# Side-chain replacements in a nanobody against a bacterial acyl-CoA dehydrogenase domain

The surface covered by the starting nanobody was largely helical, with alanine-rich stretches, scattered charges and a loop near the target's N-terminus. It belongs to a bacterial protein containing an acyl-CoA dehydrogenase C-terminal domain. All structures and binding outcomes described here were computed, and no affinity measurements support them.

Target sequence: MSAIKELFTEFYLASPRSALRTAAGYTRNPTRPCPHGGDNKASATEEWYILEAYGTLQSRLWAAEALADAAGAELARLLHAADRDSVTAQQRGEAAVRVAAAKQVAVDVGLEIGNRVFEVTGARATANTVGLDIFWRNIRTHSLHDPVAYKRREVGEYALLGRVPEASWYT

Starting nanobody: EVQLVESGGGLVQAGGSLRLSCAASGSTFYALLMGWYRQAPGKQRVVVASITRSGRAEYSNSVKGRFTISRDNAKNTVYLQMNSLKPEDTAVYYCWLIDPFFNFYWGQGTQVTVSS

A model of the two together, with the target as the first chain:
């Protein structure tokens, strides 16, 4: 039984981290090594391009998570401020910029991981019975509720012009 | 749909302890930030504690030193250990979470009553 089938009940908890972990399980077993490399490798985990892809995707995941954690910590700090009524519009706006940056990077990295995991799991992993495409679908669907382009503009206005957005949902 | 289910509330004497838990089900994504609010009768909701994905906790001054927040990321569950409870801790306790896209979700709440 595929480890991916055992994770069907968790697709509502899908995240870029879960997608990458699930794909890694599949790459270790049963993904086959490339027959065209001219060497006699025992498993796909010995393929240089698979190792390179996992290095890239893991690094992008960590970067996205670190940015989200920093924005979350800033938001938590504002939520707990003993003088919350004295938190300025500028401080709220700067936190909103950090949230916007973290949000759009999480979407970009999540979609990249959701697409590229097939480069490292092989054609058989695209089968409906494997279900690896559910991670991309969940990330894509979730990301369309709020246009990422507006979040990029918010960050750009701050970076270039020093402007902050109105922070409405956590004021 | 995301559902947050609080448990562990109840009636306790002053000086006692309770442990609240809150599990997220149906969530599309892991919880980036989790926490607790409380609302005493006739009062506004106030933040109690929050915890980041990495485990960094923050507390309101009224509970610092008495309450401990923790989380189990694998279960997407947050806990609030409440020690040295006082009558002023009497409230409905609501858990909340923020997903990686910064959407907020709240639970239905669990009653905590501290008798003198």
């Amino acid at each position: 039984m595929s480890a991916i089938k055992e994770l069907f009940t968790e697709f509502y908890l899908a995240s870029p981290r879960s997608a990458l972990r699930t794909a890694a399980g599949y790459t270790r077993n049963p993904t086959r090594p490339c027959p065209h490399g001219g060497d006699n490798k025992a498993s796909a985990t010995e393929e240089w391009y698979i190792l390179e892809a996992y290095g890239t995707l893991q690094s992008r995941l960590w970067a996205a998570e670190a940015l989200a954690d920093a924005a979350g910590a800033e938001l938590a700090r504002l939520l707990h401020a003993a003088d919350r009524d004295s938190v300025t519009a500028q401080q709220r706006g700067e936190a909103a910029v950090r949230v916007a940056a973290a949000k759009q990077v999480a979407v970009d990295v999540g979609l990249e991981i959701g697409n590229r995991v097939f480069e490292v799991t092989g054609a058989r992993a695209t089968a409906n019975t494997v279900g690896l495409d559910i991670f991309w679908r969940n990330i894509r669907t979730h990301s369309l509720h709020d246009p990422v382009a507006y979040k990029r503009r918010e960050v750009g206005e701050y970076a270039l012009l020093g402007r902050v957005p109105e922070a409405s949902w956590y004021t | 749909e995301v559902q947050l289910v609080e448990s562990g509330g109840g009636l306790v004497q002053a000086g006692g302890s309770l442990r609240l838990s809150c599990a997220a089900s149906g969530s599309t994504f892991y919880a980036l930030l989790m926490g607790w609010y409380r609302q005493a009768p006739g009062k506004q909701r106030v933040v109690v504690a929050s915890i980041t994905r990495s485990g960094r906790a923050e507390y309101s001054n009224s509970v610092k030193g008495r309450f401990t927040i923790s989380r189990d990321n694998a279960k997407n569950t947050v806990y609030l250990q409440m020690n040295s409870l006082k009558p002023e801790d009497t409230a409905v306790y609501y858990c909340w979470l923020i997903d990686p896209f910064f959407n907020f979700y709240w639970g239905q709440g669990t009653q905590v009553t501290v008798s003198s």

Numbering is sequential along each chain. Every replacement was in the nanobody, and each mutant was built on, and compared with, the best design so far.

## 1. T28->D/Y30->R/R53->S

In CDR1, T28 and Y30 only grazed the target, both near its L13. In CDR2, R53 formed salt bridges with target E65 and D69 but lay near the like-charged R17. Seemingly, the mutant's predicted affinity was higher than the starting design's, and it was carried forward.

In a shifted pose, D28 hydrogen-bonded to target S18 and the S15 backbone, while S53 and its neighbour S54 bonded to target D69. Small hydroxyl side chains may suit that carboxylate, but no single replacement can be credited, and R30 put another positive charge near R17.

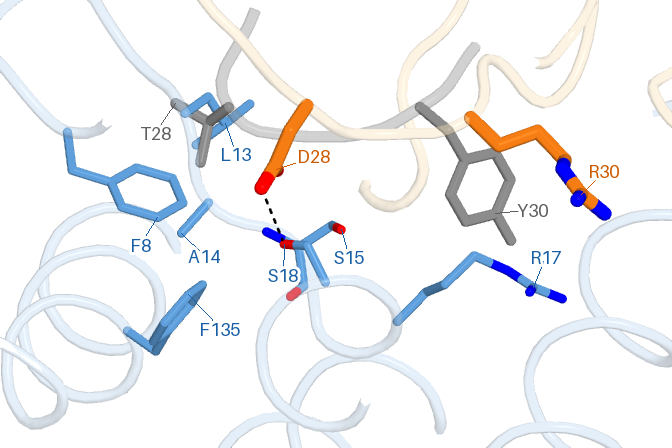
T28->D/Y30->R, with old side chains in gray laid onto the new pose, new ones in orange, and target residues including S15, R17 and S18 in blue. Here and below, any dashes link polar atoms that lie close in one sampled model; the text goes by what most predictions agree on, which may be fewer bonds.

## 2. R56->V/N103->P

R56 in CDR2 brushed target A73, and N103 in CDR3 hydrogen-bonded to target H142. The pair was evaluated for its effect on binding, and the prediction was strongly unfavorable.

Neither new residue made steady contact, the pose moved, and the nanobody's F102 left target A71, V99 and A102. Proline cannot replace the asparagine's hydrogen bond and may have distorted CDR3, although valine could have contributed.

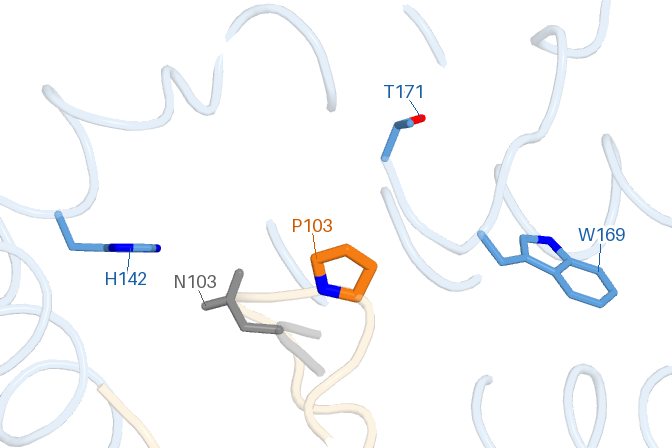
N103->P with target H142, W169 and T171.

## 3. L32->I

L32 in CDR1 rested against target A68. Modelled binding under L32->I was improved, making this the best design so far.

Isoleucine kept that contact, while the nanobody's D28 gained a salt bridge with target R21 and its F101 reached target I139. Branching nearer the backbone may have settled the loops more favorably against the target.

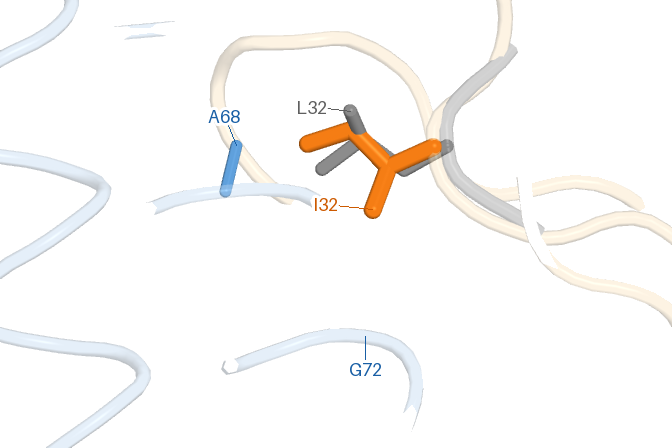
L32->I with target A68 and G72.

## 4. A57->T

A57 in CDR2 had no lasting contact with the target. Following A57->T, predicted binding was essentially unaltered, and the replacement was not kept. Threonine also stayed clear, presumably leaving its hydroxyl without a target partner.

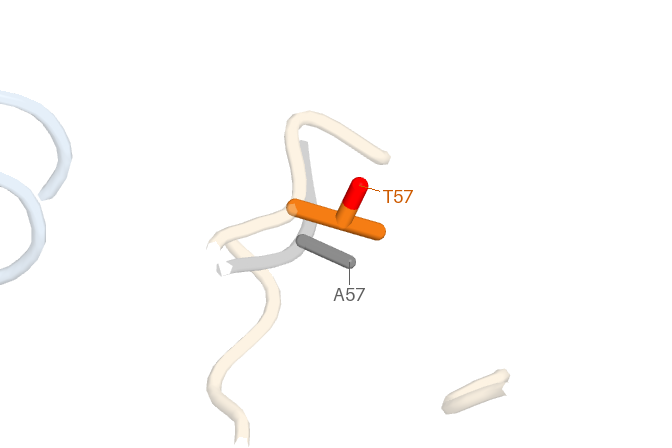
A57->T, with no target residue close enough to be drawn.

## 5. G26->A

The backbone of G26 in CDR1 hydrogen-bonded to that of target L13. Had G26->A been adopted, the target would be expected to be held about equally tightly, so glycine stayed. The bond survived, probably because it required no particular side chain.

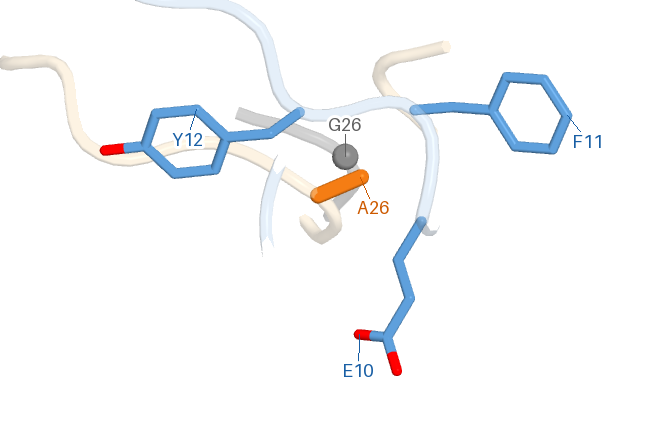
G26->A with target E10, F11 and Y12.

## 6. L33->K/E58->F

L33 in CDR1 lay against target A76, and E58 in CDR2 against target H80. The mutant's predicted affinity appeared far lower than that of the best design so far.

No reliable pose emerged, so new contacts could not be assigned. Placing lysine's charge against an alanine was plausibly costly, but the bulky phenylalanine may also have interfered.

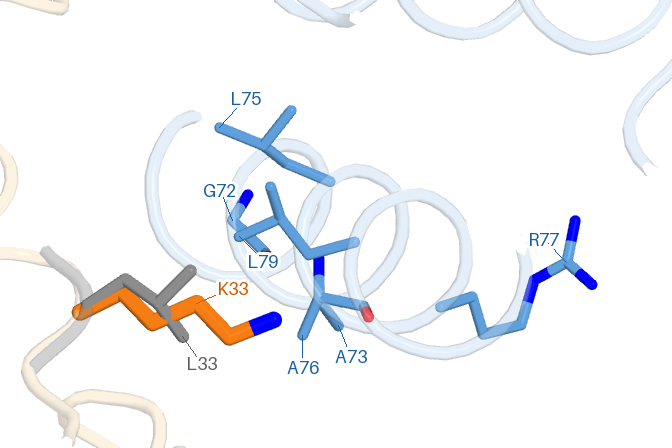
L33->K laid onto the earlier pose, with target residues including L75, A76 and L79.

## 7. I32->V/P100->R

I32 packed against target A68, while P100 in CDR3 only skimmed target S15 and A106. When the pair was evaluated for binding, the computed verdict was strongly unfavorable.

The nanobody shifted: V32 no longer rested on A68, R100 lay against target F11, and D28 lost its salt bridge with target R21. Valine may have been too short, or arginine too long and charged, for the earlier arrangement.

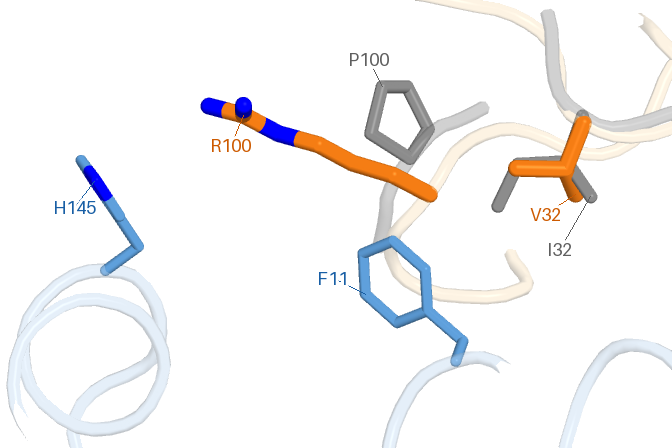
P100->R/I32->V with target F11 and H145, the old binder laid onto the new pose.

## 8. S53->K/F102->I

S53 hydrogen-bonded to target D69, and F102 in CDR3 covered target A68, A71, V99, A102 and K103. Predicted binding under these replacements was severely impaired.

K53 formed a salt bridge with target E65, but the bonds from S53, S54 and R56 to target D69 disappeared. I102 retained only V99 and K103. The new ion pair apparently could not offset the lost polar network and reduced nonpolar coverage.

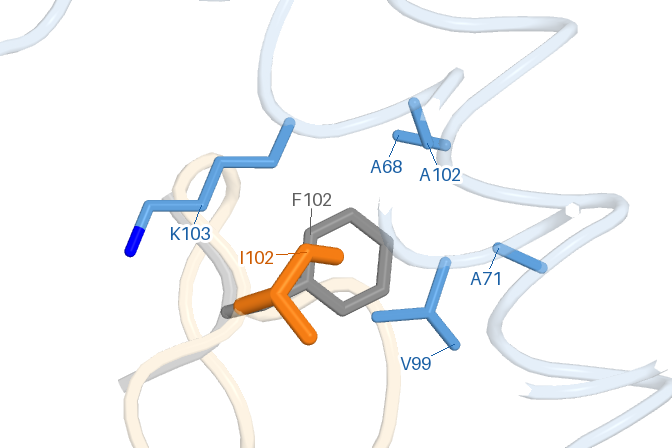
F102->I with target A68, A71, V99, A102 and K103.

## 9. S53->N/F102->V

The same serine, bonded to target D69, and phenylalanine, spread over the patch around target A71 and V99, were replaced differently. Following these changes, modelled binding was greatly reduced.

In an altered pose, N53 kept only its backbone bond to D69, and V102 touched target V99 and W169 but none of the alanines. Valine probably could not span the patch, although the asparagine's share of the loss was unresolved.

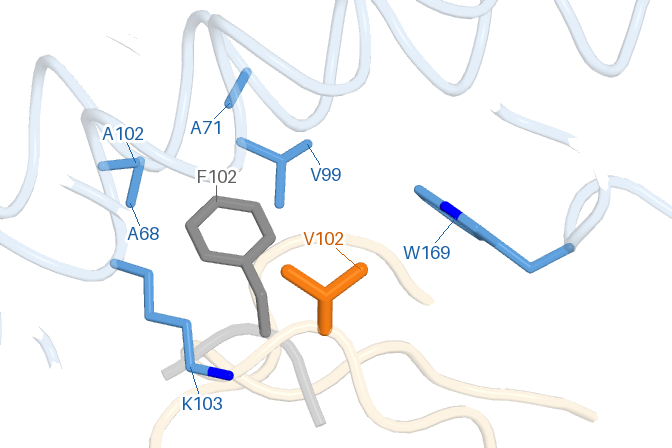
F102->V with target residues including A71, V99 and W169.

## 10. I32->A/F102->V

Both I32 and F102 contacted target A68, the ring also extending to target V99 and its surroundings. Had this pair been adopted, the target would be expected to be held far more weakly.

The mutant could not be placed with confidence. Shrinking both side chains probably left too little nonpolar surface to meet the target's small alanines.

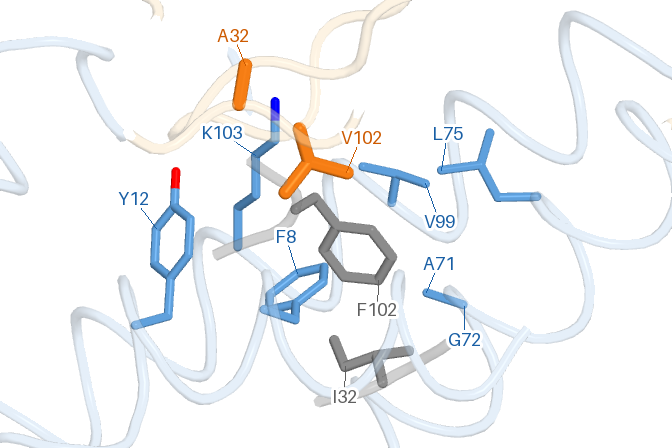
F102->V/I32->A with target residues including A71, L75 and V99.

## 11. I32->V/N103->L

I32 sat on target A68, and N103 supplied a hydrogen bond to target H142. Relative to the best design so far, predicted affinity seemed far lower.

Again, no dependable pose was obtained. Leucine resembles asparagine in size but lacks its hydrogen-bonding amide. However, I32->V also appeared in mutant 7, so the loss could not be assigned to position 103 alone.

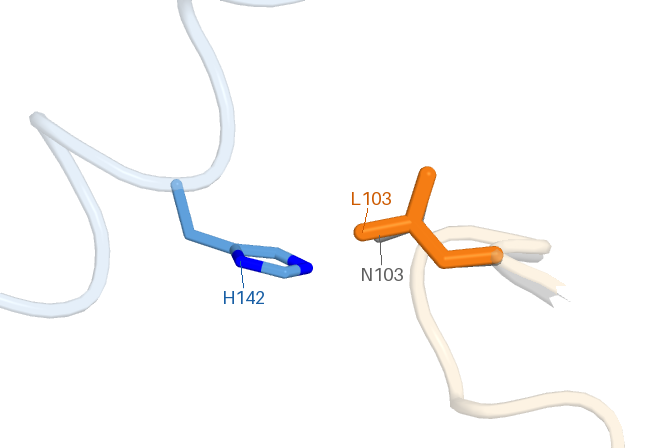
N103->L laid onto the earlier pose, with target H142.

## 12. R56->K/A57->T

R56 by then formed a salt bridge with target D69, whereas A57 had no steady partner. The predicted effect on binding was neutral, and neither replacement was retained. Lysine preserved the bridge and threonine stayed off the target, suggesting that either positive side chain would serve.

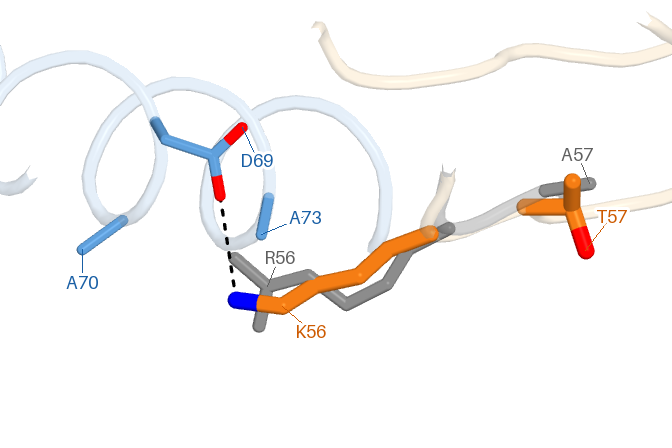
R56->K/A57->T with target D69, A70 and A73.

## 13. P100->I/F104->S

In CDR3, P100 lightly touched target S15 and A106, and F104 made no consistent contact. Computed binding under this pair was improved, and it became the best design so far.

I100 packed against target P16, A64, E65 and A106, while S104 remained uninvolved. Elsewhere, R56 lost its bridge to target D69 and approached the like-charged R77. Isoleucine filling a mostly nonpolar space was the likeliest explanation for the gain, though it was never tested alone.

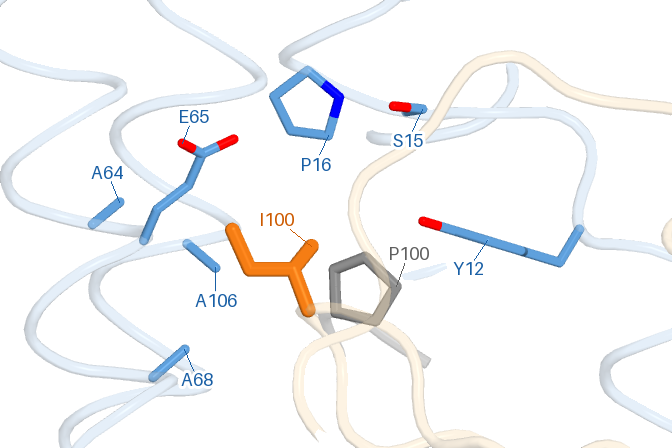
P100->I with target residues including P16, A64, E65 and A106.

## 14. S104->P

S104 had no stable partner on the target. Following S104->P, predicted binding was about unchanged, and serine was retained. Proline likewise made no steady contact, and losing the contact between nanobody W96 and target L79 carried no evident cost.

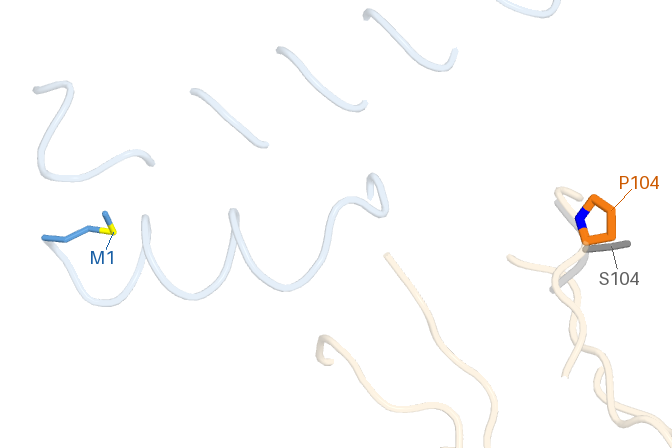
S104->P with target M1.

## 15. D28->G

D28 formed a salt bridge with target R21 and a backbone hydrogen bond to target S18. With D28->G, the target was expected to be held about as tightly, so aspartate remained. Glycine kept only the backbone bond, implying that the salt bridge contributed little in this design.

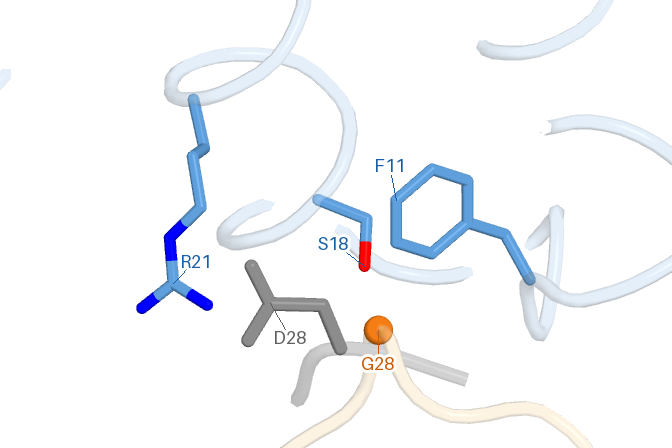
D28->G with target F11, S18 and R21.

## The final design and the target's preferences

The best design overall was mutant 13, which carried T28->D/Y30->R/L32->I/R53->S/P100->I/F104->S. It was predicted to bind far better than the starting nanobody, with a confidently modelled interface.

Final sequence: EVQLVESGGGLVQAGGSLRLSCAASGSDFRAILMGWYRQAPGKQRVVVASITSSGRAEYSNSVKGRFTISRDNAKNTVYLQMNSLKPEDTAVYYCWLIDIFFNSYWGQGTQVTVSS

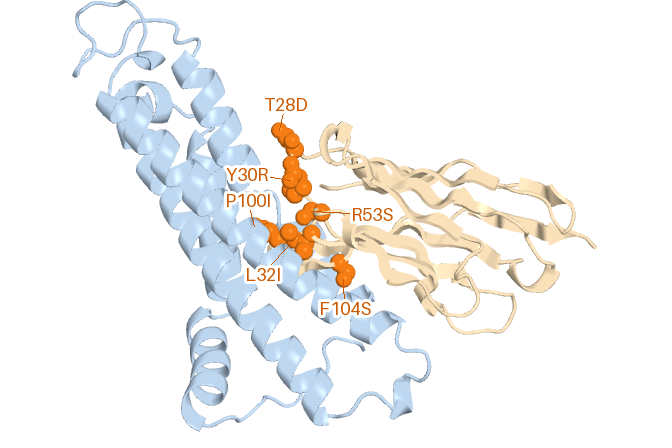
The final complex, with the target in pale blue, the nanobody in pale orange and side chains differing from the start as orange spheres.

The predictions favored substantial nonpolar side chains against this alanine-rich surface. These were isoleucine at nanobody position 32 on target A68, isoleucine at 100 between target P16 and A106, and phenylalanine at 102 across target A71, V99 and A102. Only the preference at 32 came from a single replacement. L33 on target A76 and the unvaried F101 near target V107 and H142 extended this packing.

Among polar contacts, the predictions favored small hydroxyl side chains at nanobody positions 52 to 54 around target D69, and were consistent with keeping asparagine at 103. The unvaried S50 hydrogen-bonded to target H80. Positions 26, 28, 57 and 104 tolerated the alternatives tried, and 56 accepted lysine.

The changes to avoid, each seen only in combination, were shrinking 32 or 102, placing a positive charge at 33 or 100, enlarging S53, and removing the amide at 103. Overall, the models favored close nonpolar packing and short hydrogen bonds over additional salt bridges.